User: The target is a TrmB N-terminal domain-containing transcription regulator from Sulfolobaceae: MEREFLERFTLSELILVLLSKQCMTLEELEEKTGTKKNVLLVYLTRLSKRGLITRKWRKIAGIKVREYCLKYRDELA

The starting design is a 69-residue minibinder: SIPDELERFIYRNSGSAEIARIFRRLLQKMRGMSEAEVRAFFDILDAEGDGLLAQVERFALRYVRELNQ

Predicted complex (target, then binder):
């Protein structure tokens, strides 16, 4: 059911759409896309090199977790 | 056109022409989808979206409605 819609779209498109809502961890992206973390990292690296996303650290209960965020040009120049 | 409107909207919100073109292309891939299918797609991706993605859904619904005329 859920995966039929994903076949219309590339993984890069799906990642960018998901990140347009909020920053996400690798685990959240894996859950939403059904794609293994190692494959996701390849795509995320490409998107980062193109300047489309950034990586951030978030602390949750003293534990650092890596987040991926859509890069906005006008955060404050 | 509705795809042109979405592209301009995403560009204004993201500052990225590449991201805007990707969203335009994504909208065009929804050609032939029903409104119910569009809603299901966005529910899978963003069950509680209230920002940029919620607006993309509105563009998508307008687009498929126009195509069904």
């Amino acid at each position: 059911m859920e995966r039929e819609f994903l076949e219309r779209f590339t993984l890069s498109e799906l990642i960018l759409v998901l990140l347009s809502k909020q920053c996400m961890t690798l685990e959240e992206l894996e859950e939403k896309t059904g794609t293994k973390k190692n494959v996701l990292l390849v795509y995320l690296t490409r998107l980062s090199k193109r300047g489309l996303i950034t990586r951030k650290w978030r602390k949750i209960a003293g534990i650092k977790v890596r987040e991926y965020c859509l890069k906005y040009r006008d955060e404050l120049a | 056109s509705i795809p042109d409107e979405l592209e301009r909207f995403i560009y204004r919100n993201s500052g990225s022409a590449e991201i805007a073109r990707i969203f335009r292309r994504l909208l065009q891939k929804m050609r032939g989808m029903s409104e119910a299918e569009v809603r299901a797609f966005f529910d899978i991706l963003d069950a509680e979206g209230d920002g940029l993605l919620a607006q993309v859904e509105r563009f998508a619904l307008r687009y498929v409605r126009e195509l069904n005329q």

Where does it sit?

Advisor: Binder helices 2 and 3 cover a hydrophobic surface formed by target F5, F9, L14, L16, V17 and L18. Around it, binder E18, K29 and D46 form salt bridges with target R50, E13 and K21, respectively. Helix 1 meets target R73, and helix 4 lies against target V17 and K21. All structures and effects described here are a model's predictions, plausible but untested by experiment.

User: What do the binder mutations F41→Q and L45→Y do together?

Advisor: They are predicted to be strongly deleterious. In the starting design, our baseline, these helix 3 residues cover nonpolar surface: F41 meets target F5, F9 and L14, and L45 meets target V17 and L18. The variant has no reliable pose. Burying polar groups is a likely cost, though neither mutation can be blamed alone.

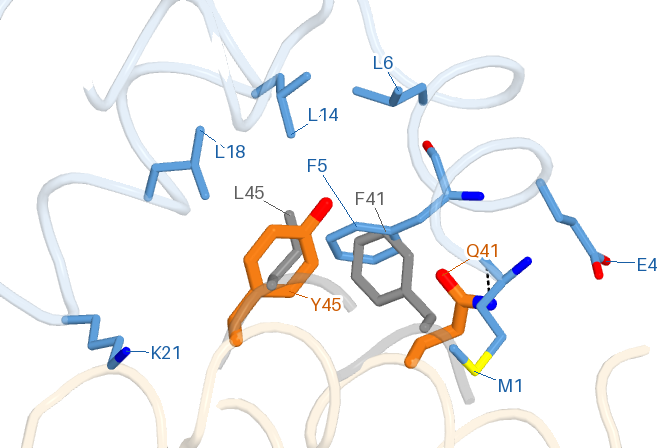
F41→Q and L45→Y near target F5, L14 and L18, with old side chains gray, new ones orange and target residues blue. These views use one predicted model apiece and draw its polar contacts as dashes; the text counts only contacts that most of the models share.

User: What about D46→S with A47→S?

Advisor: This pair is predicted to be neutral, and the baseline stays. Binder D46 gives up its salt bridge, A47 has no steady contact to lose, and both loop serines only graze target K21. That bridge appears dispensable.

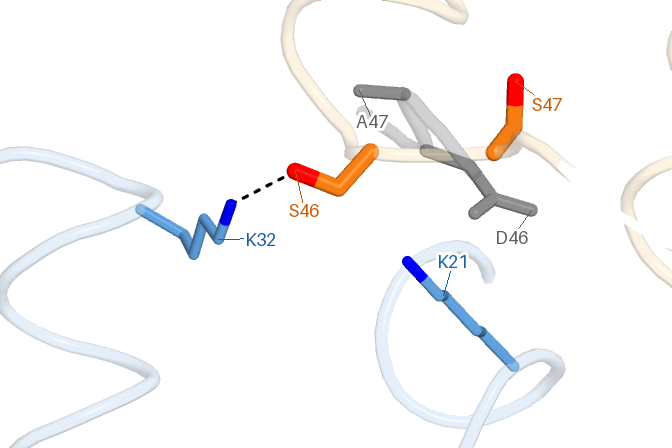
D46→S and A47→S near target K21 and K32.

User: And F41→Y alone?

Advisor: Predicted affinity is lower, and the binder's placement becomes uncertain. Tyrosine adds just a hydroxyl, which suggests that the pocket formed by target F5, F9 and L14 lacks either room or a hydrogen-bond partner for it.

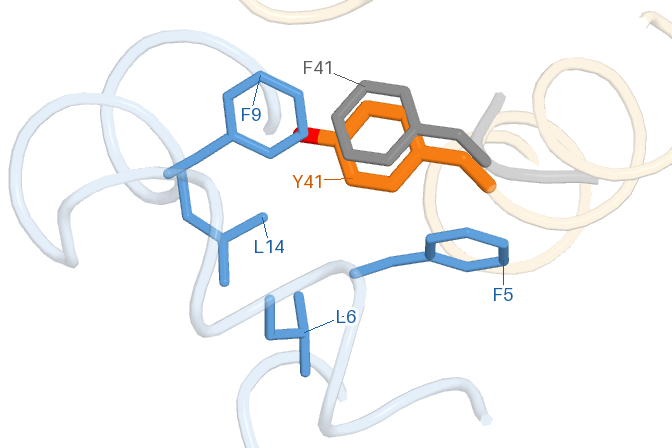
F41→Y among target F5, L6, F9 and L14.

User: How does M33→S with A47→Y fare?

Advisor: The variant is expected to be a weaker binder. Binder M33 rests on target F5 and R8 from a loop, and serine is probably too short to replace it. The bulky tyrosine could also interfere, but there is no dependable pose to tell.

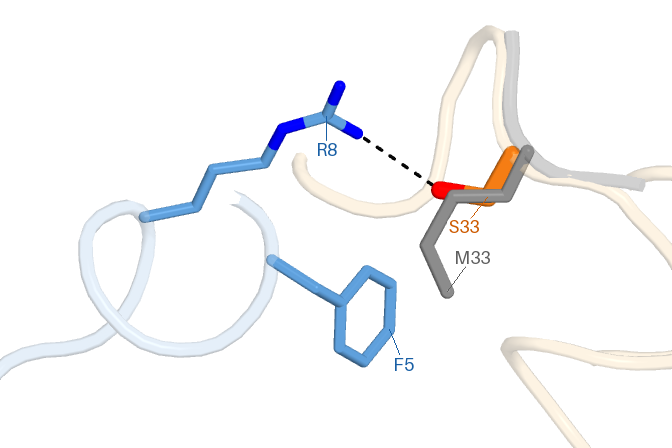
M33→S beside target F5 and R8.

User: What happens with E18→L and G49→Q?

Advisor: They are predicted to be harmless, but are not kept. On binder helix 2, leucine loses the salt bridge to target R50 while still touching target L52. Binder loop position 49 makes no lasting contact either way.

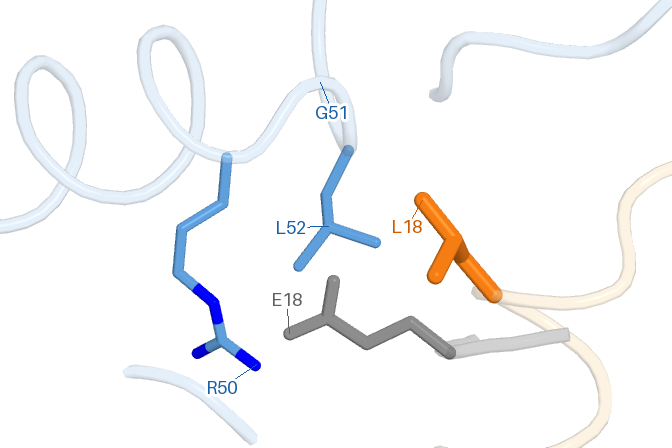
E18→L near target R50, G51 and L52.

User: And L26→F with L52→H in the binder?

Advisor: Predicted affinity is about the same, so the baseline stands. Phenylalanine on helix 2 keeps target F9 and adds V17, while histidine on helix 4 turns a faint contact with target S20 into a hydrogen bond to its backbone. Binder K29 loses a hydrogen bond to the target R8 backbone, so gains and losses may cancel.

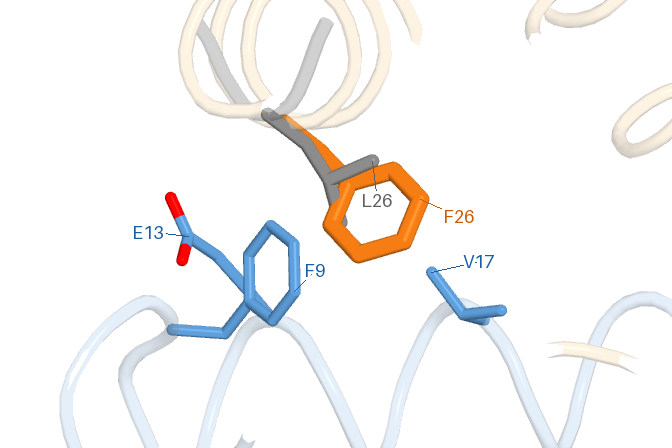
L26→F beside target F9, E13 and V17.

User: What does K29→M do?

Advisor: It is predicted to be harmful. This helix 2 lysine lies on target F9, hydrogen-bonds to target R8 and pairs with target E13. Methionine can mimic its nonpolar stem but lacks the charged tip, which may explain why the variant finds no convincing pose.

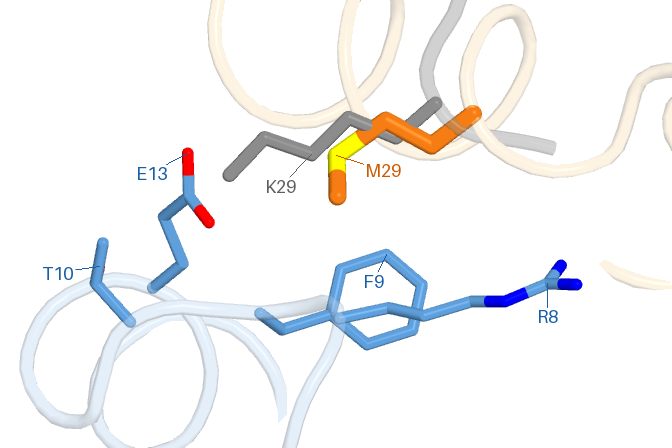
K29→M near target R8, F9 and E13.

User: How about N13→Q?

Advisor: This mutation is predicted to be beneficial, and it enters the baseline. On binder helix 1, asparagine brushes target Y72, and the longer glutamine brushes R73 too. Elsewhere, binder K29 loses a hydrogen bond to target R8, and binder M33 leaves target F5. These contacts do not explain the gain.

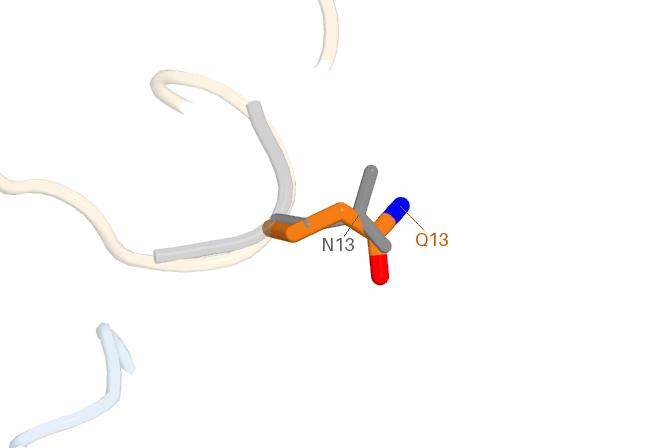
N13→Q, with no target residue close enough to be drawn.

User: What follows from L53→W?

Advisor: A weaker binder is expected. On helix 4, tryptophan touches target V17 and K21 just as leucine does, but binder D46 stops packing against K21. The large ring may crowd this edge.

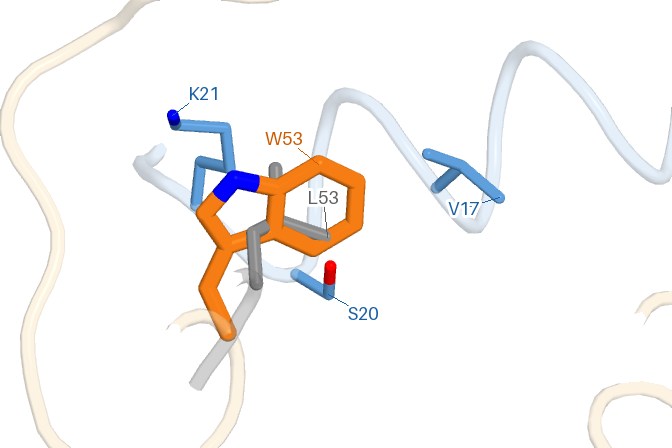
L53→W beside target V17, S20 and K21.

User: And L26→R together with K29→E?

Advisor: Predicted affinity is far lower, with no trustworthy pose. Arginine brings charge to where binder L26 covers target F9, and glutamate puts an acid where binder K29 pairs with target E13. Charge burial and repulsion are both plausible causes.

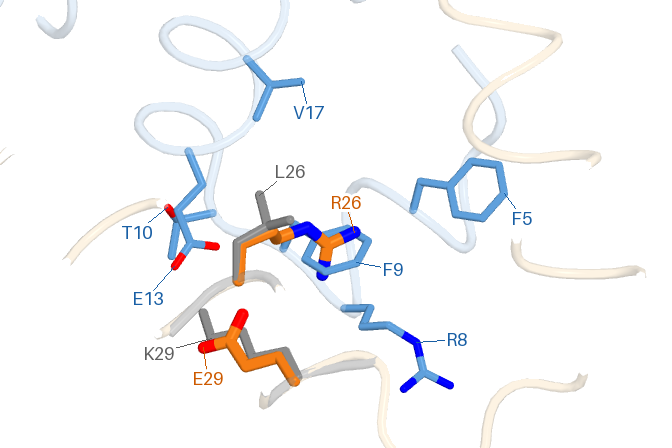
L26→R and K29→E laid onto the earlier design's pose, near target R8, F9 and E13.

User: What about L26→M with V56→I?

Advisor: The pair is predicted to be strongly beneficial, and both join the baseline. Where leucine meets target F9, the flexible methionine also reaches E13 and V17. On helix 4, isoleucine just reaches target S20, whereas valine has no steady contact. Binder Q13 also gains a backbone hydrogen bond with target R73, and binder F23 gains target L16. The whole interface may seat better, but the credit cannot be divided.

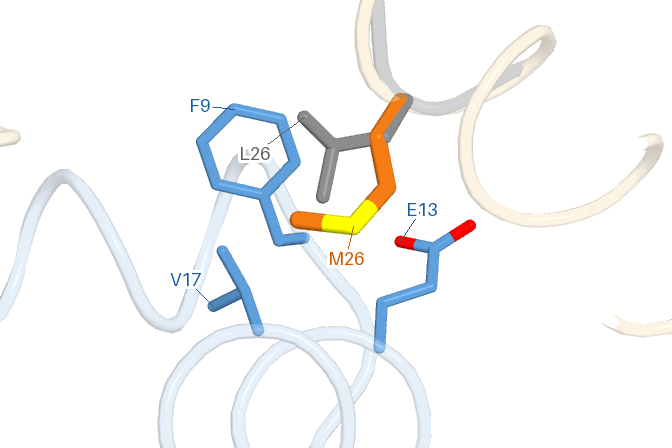
L26→M beside target F9, E13 and V17.

User: How do R31→E and L53→Y compare with that?

Advisor: They are predicted to be deleterious. Binder loop position 31 only skims target R8 with either charge. Tyrosine keeps target K21 and adds V17 and a backbone hydrogen bond with S20. Other contacts appear too, although binder I19 loses target L70. Added contacts need not mean a better fit, and the cause is unclear.

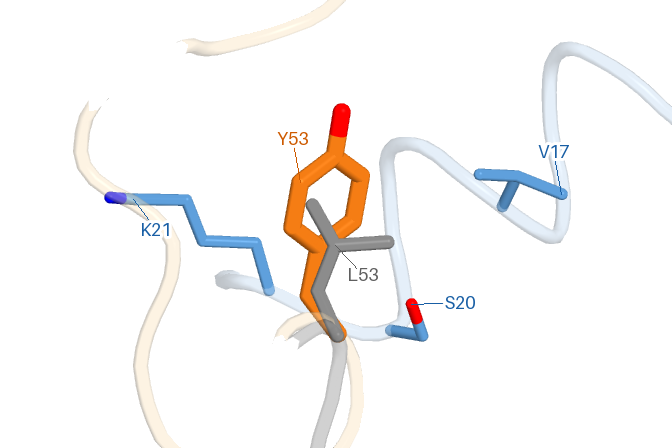
L53→Y near target V17, S20 and K21.

User: What is the effect of M30→H with F41→H?

Advisor: This variant is expected to be a much weaker binder. Binder H30 still lies on target F9, but H41 makes only glancing contact with target E4, F5 and F9, and binder I44 loses target E2 and F5. The smaller, polar ring probably fills the F41 pocket poorly, though H30 may contribute.

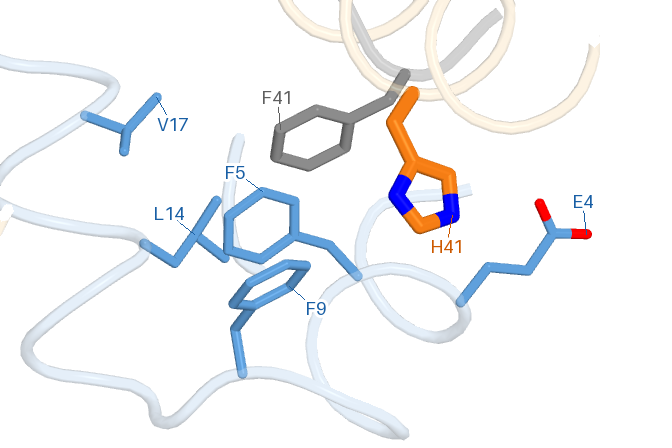
F41→H among target E4, F5, F9 and L14.

User: And E18→D?

Advisor: It is predicted to be neutral, and glutamate stays. The shorter acid preserves both the salt bridge to target R50 and the contact with target L52.

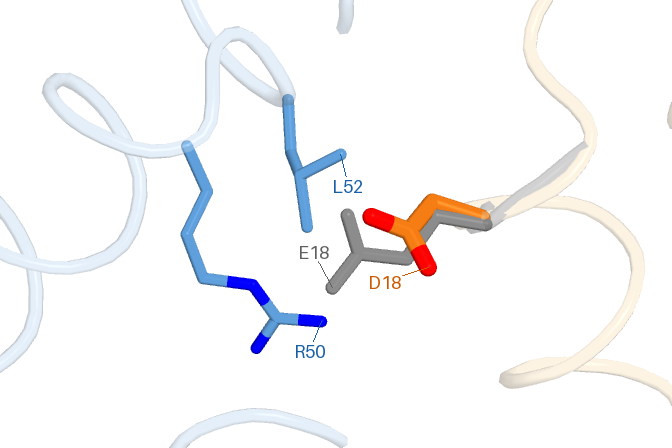
E18→D beside target R50 and L52.

User: What do Y11→W and S14→T do?

Advisor: Together they are predicted to be helpful, and both are carried forward. These helix 1 positions keep their backbone hydrogen bonds to target R73, and tryptophan now also lies against that arginine. A broad aromatic ring suits an arginine side chain, which may explain the gain, but threonine's share is unknown.

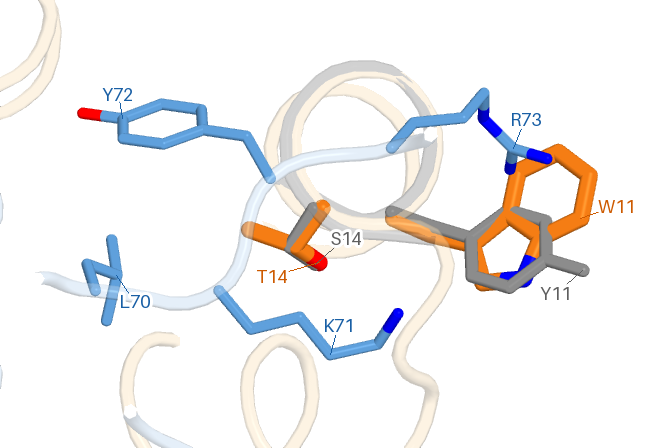
Y11→W and S14→T near target K71, Y72 and R73.

User: How about E18→V?

Advisor: Predicted affinity is essentially unchanged, and the baseline holds. Like leucine, valine retains target L52 and gives up the bridge to target R50, suggesting that this charge pair adds little.

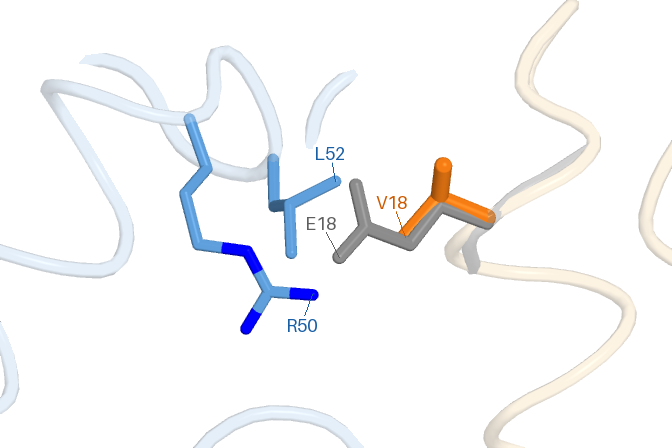
E18→V beside target R50 and L52.

User: And G15→D with E18→Y?

Advisor: The combination is predicted to be harmful. Tyrosine keeps target L52 without the salt bridge, a loss tolerated before. In the binder loop, aspartate presses on target R73, which glycine hardly touches, while binder W11 loses its packing there and T14 its hydrogen bond. Disturbance around R73 is a likely cause, though tyrosine's bulk could also matter.

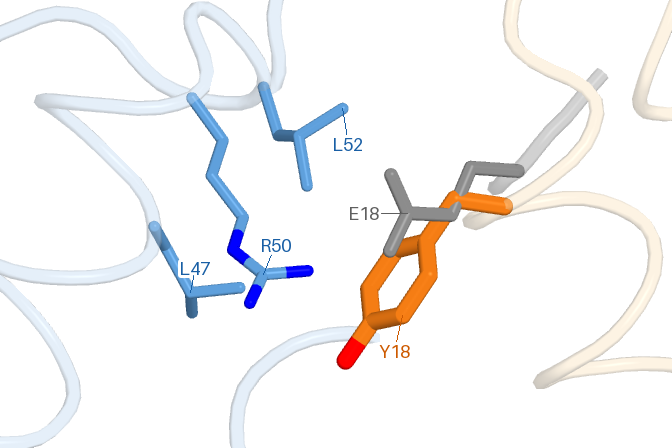
E18→Y near target L47, R50 and L52.

User: What about M26→L with L52→T in the binder?

Advisor: Predicted affinity is lower. Leucine here keeps methionine's contacts with target F9, E13 and V17. Binder L52 rests on target S20 and Y72, whereas threonine keeps only S20. Losing Y72 may be the cost, but a subtler change in fit at position 26 cannot be excluded.

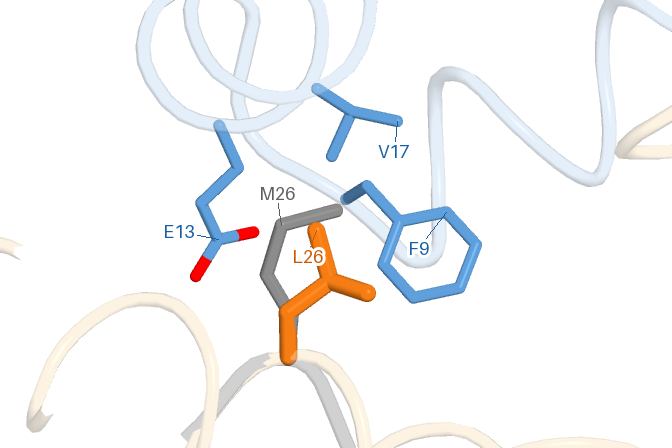
M26→L beside target F9, E13 and V17.

User: Which design comes out best?

Advisor: The one carrying Y11→W, N13→Q, S14→T, L26→M and V56→I. Its interface is confidently modelled, and its predicted affinity is far higher than the starting design's.

Its sequence is: SIPDELERFIWRQTGSAEIARIFRRMLQKMRGMSEAEVRAFFDILDAEGDGLLAQIERFALRYVRELNQ

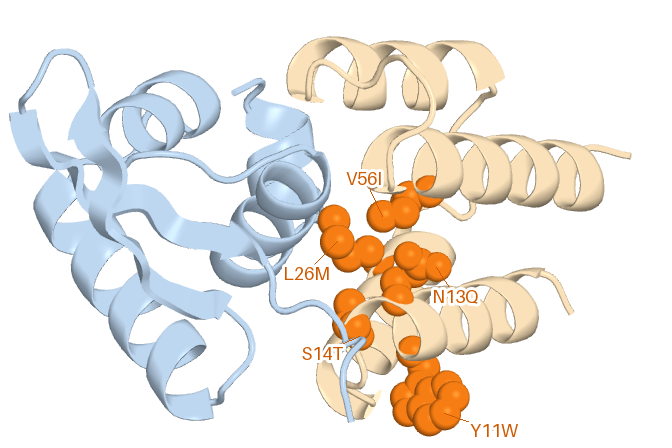
The final complex, with the target pale blue, the binder pale orange and side chains that differ from the start as orange spheres.

User: What does this target want from a binder?

Advisor: The predictions favor a nonpolar core over target F5, F9, L14 and V17, built from binder F41, F23, M26, M30 and L45. Position 41 does best as phenylalanine, since every variant with a more polar residue there fares worse. Position 26 suits a hydrophobic side chain, with methionine favored in the company of I56. Beside this core, binder K29 supplies a positive charge for target E13.

At the edges, the predictions favor binder W11, Q13 and T14 holding target R73 through backbone hydrogen bonds, and leucines at binder positions 52 and 53. The salt bridges from binder E18 and D46 appear optional.

They argue against polar groups in the core, removing or reversing the K29 charge, and large aromatics at binder position 53. With less certainty, because those mutations come in pairs, they also disfavor shortening binder M33 or placing an acid at G15.